# Substitutions in a helical minibinder against thioredoxin

Target, thioredoxin from Enterobacterales: MAEMKDYSENNFHEVEWEEGISVVRFHAPWCPPCRSSSDVFEKFAEGLDASVHAGRVNTDTAPALAVRYEIWGLPTVIMFRDGQEVKRINGVKSLSVYRNAFEKI

Starting binder: DRDLRLLARIARFLRRAEAGGSPFVLRTAAALLLEVAERRGDEEGIAFARRLIELRDRRFAELPDGDFADDEEIRELIRAATAYVEELVRRNQ

Backbone model:
Amino acid sequence: MAEMKDYSENNFHEVEWEEGISVVRFHAPWCPPCRSSSDVFEKFAEGLDASVHAGRVNTDTAPALAVRYEIWGLPTVIMFRDGQEVKRINGVKSLSVYRNAFEKI
Amino acid sequence: DRDLRLLARIARFLRRAEAGGSPFVLRTAAALLLEVAERRGDEEGIAFARRLIELRDRRFAELPDGDFADDEEIRELIRAATAYVEELVRRNQ
């Protein structure tokens, strides 16, 4: 099972520079929809194989990542394959939306 | 130049913040501008970034999901900061 990580500029190379699949949720502490939907993404991540890098980025503490990936609103989930963005999911979504998107990458 | 690419992206964020009135987009752009400006010794960039953060935090600390569509002071400051950043990028290409 994948472990949920807190990503910042210091460790985001685990997503950008390595082969494999990563799922990353962008959020902020002041964001009510982020707080109300965090358990859905966490449940999605718990169902992923241990080889998948799963984590989150706090845009208050890592604004360079938010700008690099052009995050215009929160929450936003980005899925990467081999360091490349392959899927972007904006806003609050159900567990099935995340699972269906993941199956197609 | 990595800093110039970041500054160009900051300008895009500032334009989006001014157009949409988004305190989130503004906060993100201003925070990154401060980091880049400090790294470059850019005192004018630092002043813009600090002023933007100050106004945003003072006016929207109590309204985390609010917007500044009707706040002409903050919008004028965003436009000035945007023009400064865009000129800085153009001048250093």

The site on the target combined a helical stretch, including P63, A64, A66 and V67, with loops carrying E9, W30, T59 to T61 and E70 to L74. All structures and binding outcomes described here were computed, not measured. Each mutant was made from the working design, the best so far, and compared with it.

## L32→Y

With L32→Y in the binder, predicted affinity fell sharply. On helix 2, leucine had rested against target A64 and V67. The mutant could not be placed reliably, perhaps because tyrosine was too bulky and polar for this patch.

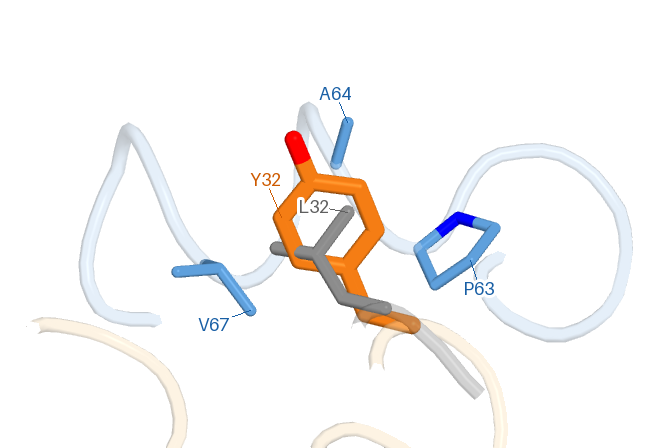
Binder L32→Y near target P63, A64 and V67, with the old side chain gray, the new one orange and target residues blue. Here and below, any dashes link polar atoms that lie close in one sampled model; some don't hold up in repeat predictions, and the text doesn't count them.

## T28→A

The T28→A mutant's modelled affinity sank below the working design's. This helix 2 threonine had only grazed target P63, A66 and V67, yet alanine left the binding mode uncertain. Such light contacts did not readily explain the loss.

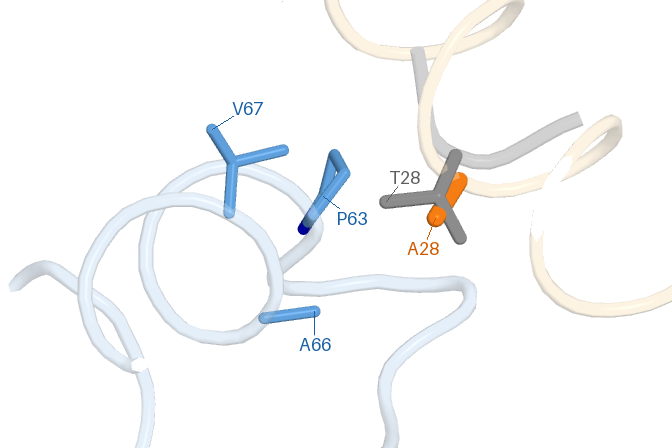
T28→A near target P63, A66 and V67.

## F24→L

For F24→L, the prediction was poorer binding. From helix 2, phenylalanine had reached target W30, T59 and I71 through L74. Leucine gave no dependable complex, suggesting that a smaller hydrophobe could not replace the flat ring.

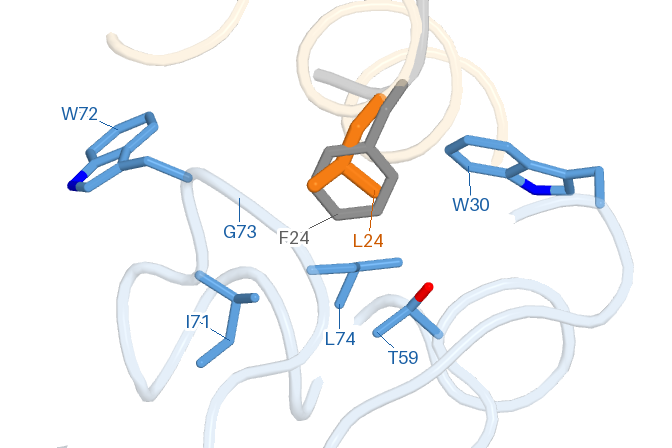
F24→L among target W30, T59 and I71 to L74.

## L32→N

L32→N was expected to weaken binding greatly. A polar amide replaced the leucine facing target A64 and V67, and no clear arrangement emerged. Together with tyrosine, this pointed to a need for a medium-sized nonpolar side chain.

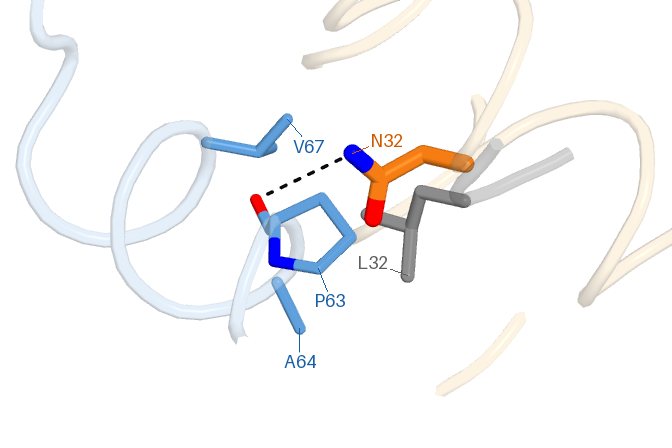
L32→N near target P63, A64 and V67.

## F24→E

The computed verdict on F24→E was strongly detrimental, and the complex was poorly defined. Glutamate probably lost the ring's packing while bringing a charge between target W30, W72 and L74, where shedding water would be costly.

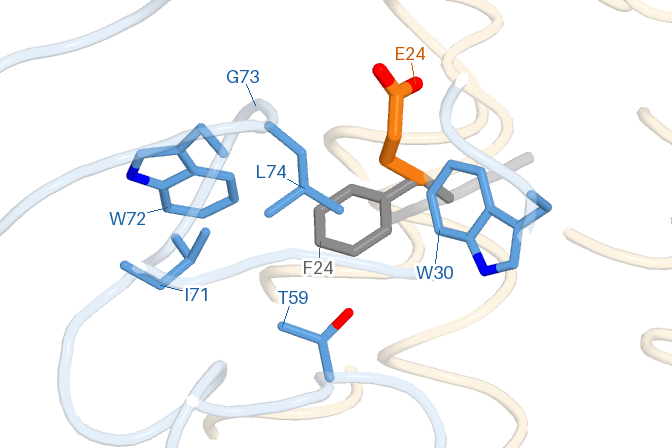
F24→E among target W30, T59 and I71 to L74.

## F13→H

Given F13→H, the binder was expected to fall far short of the working design. On helix 1, phenylalanine had lain against target V67, E70, I71 and W72. Histidine yielded no trustworthy placement; its smaller, polar ring probably covered that surface poorly.

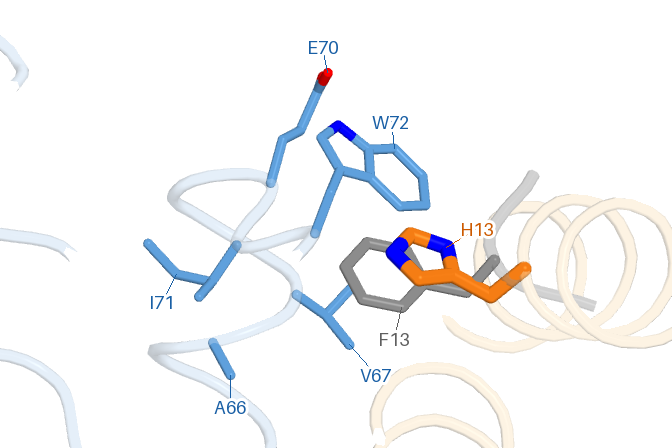
F13→H beside target A66, V67 and E70 to W72.

## R12→Y

When the binder carried R12→Y, modelled affinity dropped steeply. The helix 1 arginine had formed a salt bridge with target E70, which neutral tyrosine could not reproduce. That loss may explain why the mutant found no convincing position.

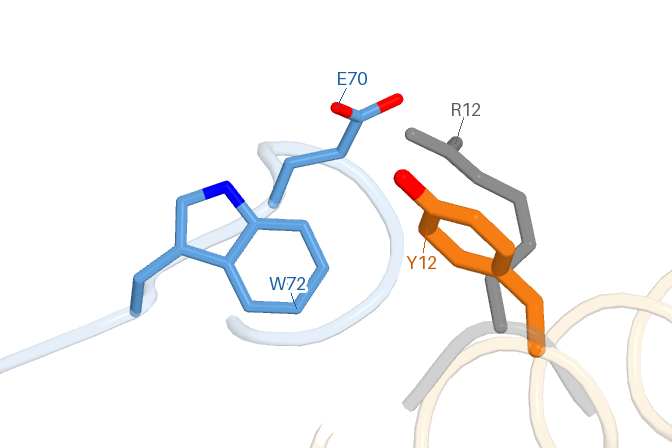
R12→Y near target E70 and W72.

## R16→Q

The R16→Q mutant's predicted affinity stayed about level. Both side chains leaned from helix 1 onto target W72, so the positive charge appeared dispensable. The working design remained the starting sequence.

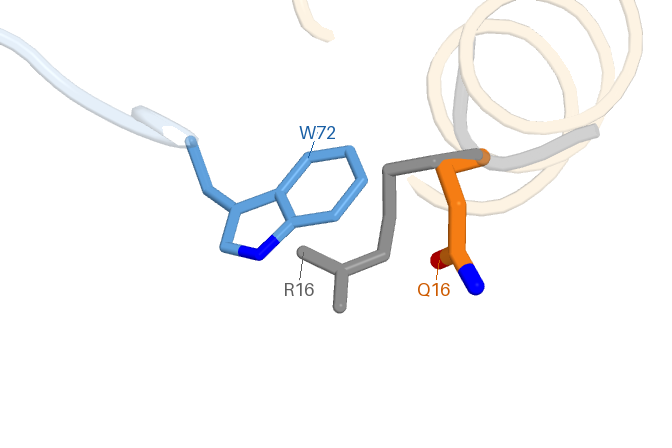
R16→Q beside target W72.

## E35→Q

The bottom line on E35→Q was much better predicted binding. On helix 2, glutamate had sat near the target's negatively charged E9. Glutamine hydrogen-bonded to the backbone of target T61 and packed against P63. It probably relieved repulsion while keeping the same reach and adding a hydrogen-bond donor. This mutant became the working design.

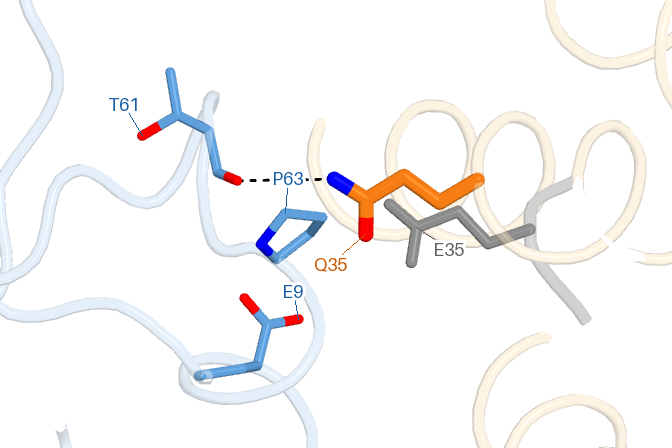
E35→Q near target E9, T61 and P63.

## L6→E

L6→E was expected to improve binding, and was carried forward. The helix 1 leucine had made no consistent target contact, and glutamate only brushed target A64. Binder R9 also came to lie against target R68, despite their like charges. These contacts left the gain unexplained.

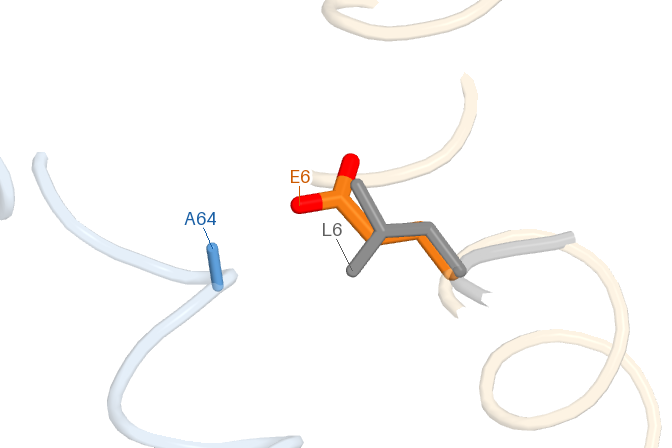
L6→E near target A64.

## F13→M

F13→M was judged highly detrimental in the prediction. Phenylalanine had covered target V67, E70 and W72 in the working design, whereas methionine left the complex unresolved. A flexible hydrophobic chain seemed a poor replacement for the rigid ring.

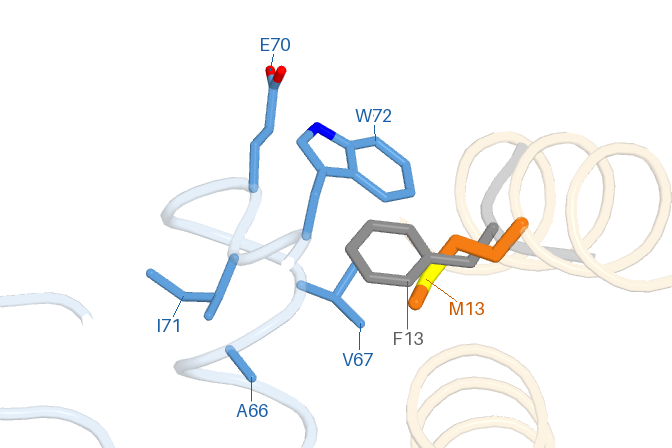
F13→M beside target A66, V67 and E70 to W72.

## Q35→T

With Q35→T, the mutant was expected to trail the working design. Glutamine had packed against target P63, but threonine kept no stable contact, and binder R56 lost its hold on target W30. Neutrality alone was apparently insufficient; threonine probably lacked the reach.

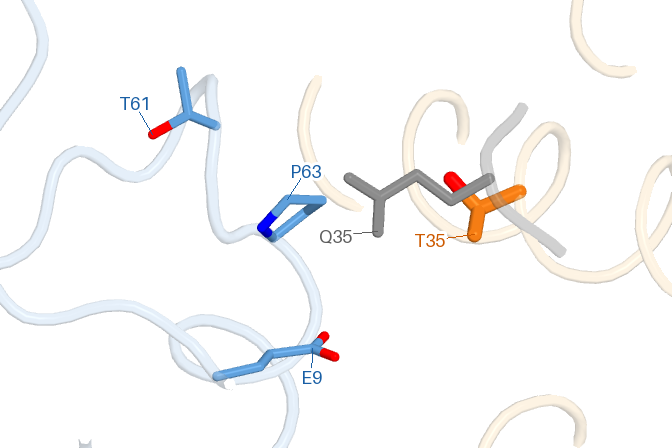
Q35→T near target E9, T61 and P63.

## F24→W

Once the binder carried F24→W, computed affinity fell heavily. Of phenylalanine's partners across the target loops, tryptophan retained only L74, and binder R56 again parted from target W30. The larger ring probably could not settle into the same space.

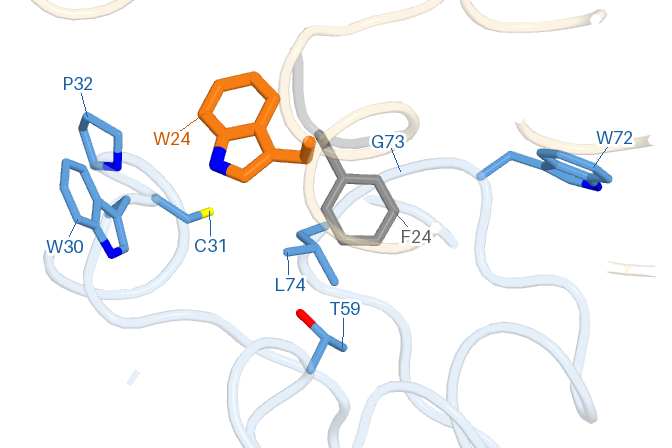
F24→W among target W30, C31, P32, T59 and W72 to L74.

## F13→L

The F13→L mutant's predicted affinity sank far below the working design's. Leucine still touched target V67 and W72 but missed E70. The salt bridge from binder R12 to E70 also disappeared, as did binder R9's contact with target R68. Phenylalanine may therefore have helped seat helix 1 as a whole.

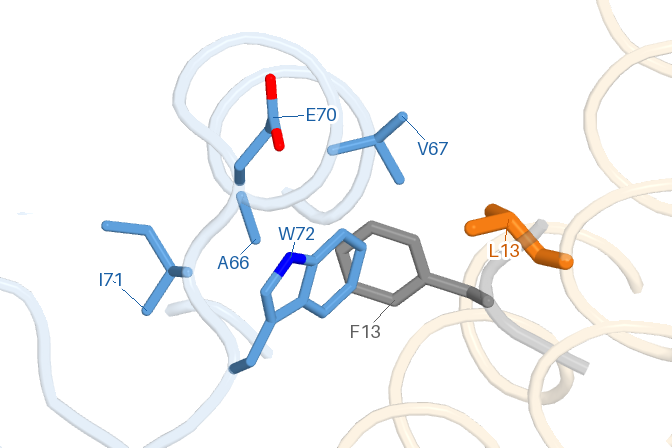
F13→L beside target A66, V67 and E70 to W72.

## F60→W

For F60→W, modelled binding was essentially unaffected. On helix 3, tryptophan preserved phenylalanine's packing against target W30 and also reached P32. Either ring appeared acceptable, but the added contact brought no clear benefit, and F60 stayed.

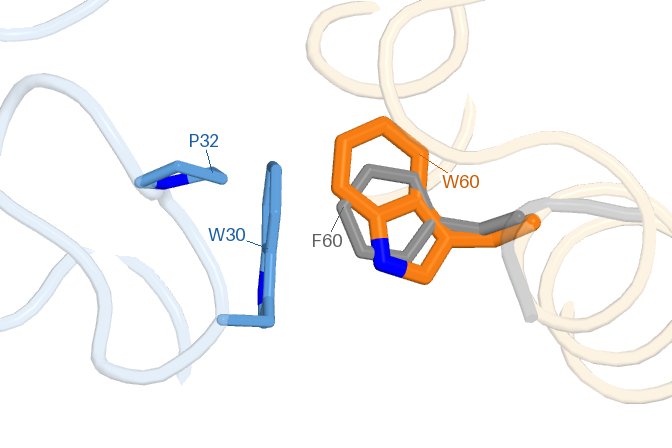
F60→W beside target W30 and P32.

## R16→E

R16→E was expected to leave binding much as it was, and was not kept. Glutamate, like arginine and glutamine, rested on target W72. The contact probably relied on the methylene groups all three share, whatever the charge at the tip.

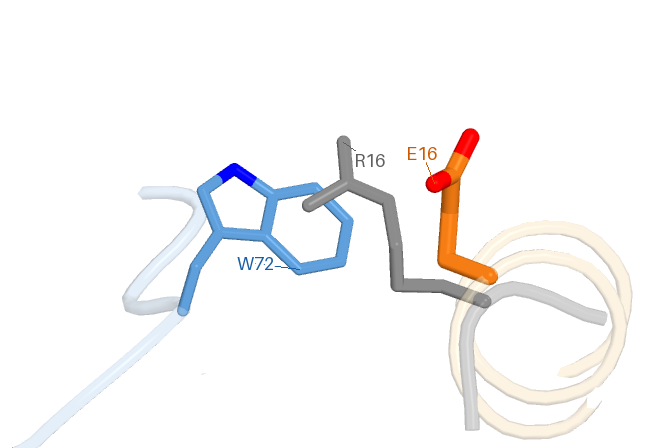
R16→E beside target W72.

## R9→G

The computed verdict on R9→G was beneficial. The helix 1 arginine had packed against target V67 and R68, putting two positive charges close together. Glycine barely reached V67, so relief of repulsion, or of crowding, probably outweighed the lost packing. This mutant became the working design.

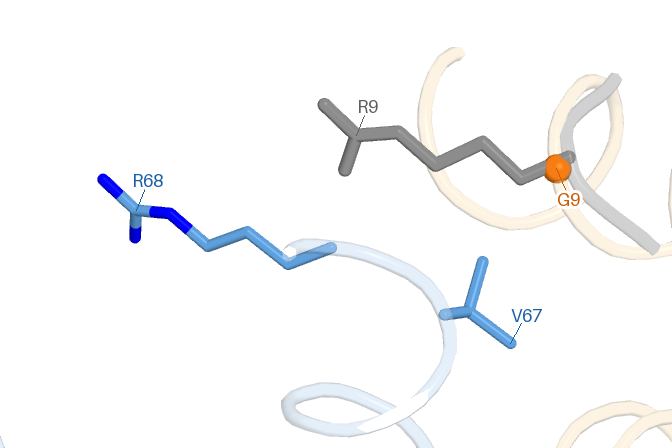
R9→G near target V67 and R68.

## G9→W

Given G9→W, the mutant was expected to bind less well than the working design. Tryptophan pressed on target V67, which glycine had only skimmed, and binder R27 gained contact with target W30. Since bulky arginine had also trailed glycine, this position seemed to prefer little bulk. Glycine stayed.

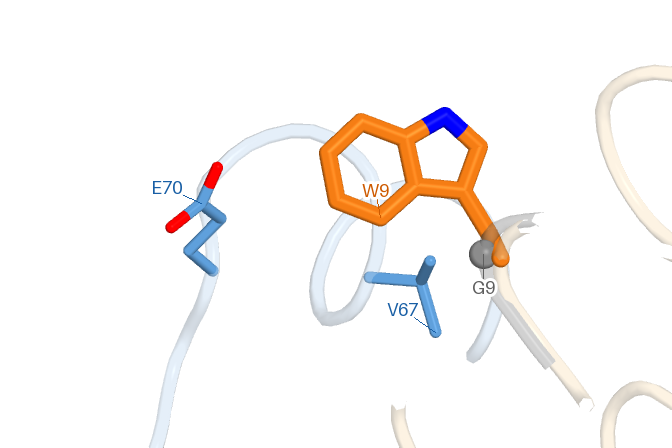
G9→W near target V67 and E70.

## The final design

The best design combined E35→Q, L6→E and R9→G. It was predicted to bind far better than the start, with a confidently modelled interface.

Final binder: DRDLRELAGIARFLRRAEAGGSPFVLRTAAALLLQVAERRGDEEGIAFARRLIELRDRRFAELPDGDFADDEEIRELIRAATAYVEELVRRNQ

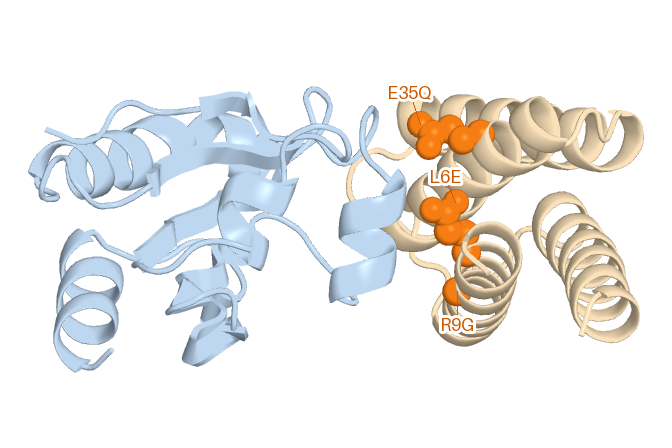
The final complex, with the target pale blue, the binder pale orange and side chains that differ from the start as orange spheres.

## What this target wants from a binder

The predictions favored two phenylalanines at the heart of the interface: binder F24 among target W30, T59 and I71 to L74, and binder F13 against target V67, E70 and W72. Every replacement tried at either position lost ground, including hydrophobic ones. Binder L32 suited the nonpolar patch of target P63, A64 and V67, where tyrosine and asparagine fared badly, and threonine was preferred to alanine at binder position 28.

Around that core, the predictions favored binder R12 paired with target E70, and a long, neutral Q35 reaching target T61 and P63. Glycine was preferred at binder position 9 and glutamate at 6, the latter for unclear reasons. Binder position 16 tolerated positive, neutral and negative side chains, and position 60 accepted either aromatic tried. The final model also paired binder R27 with target D60, though no substitution tested that salt bridge.

The predictions argued against resizing or polarizing the core side chains, placing like charges beside target E9 or R68, and adding bulk merely to gain contacts.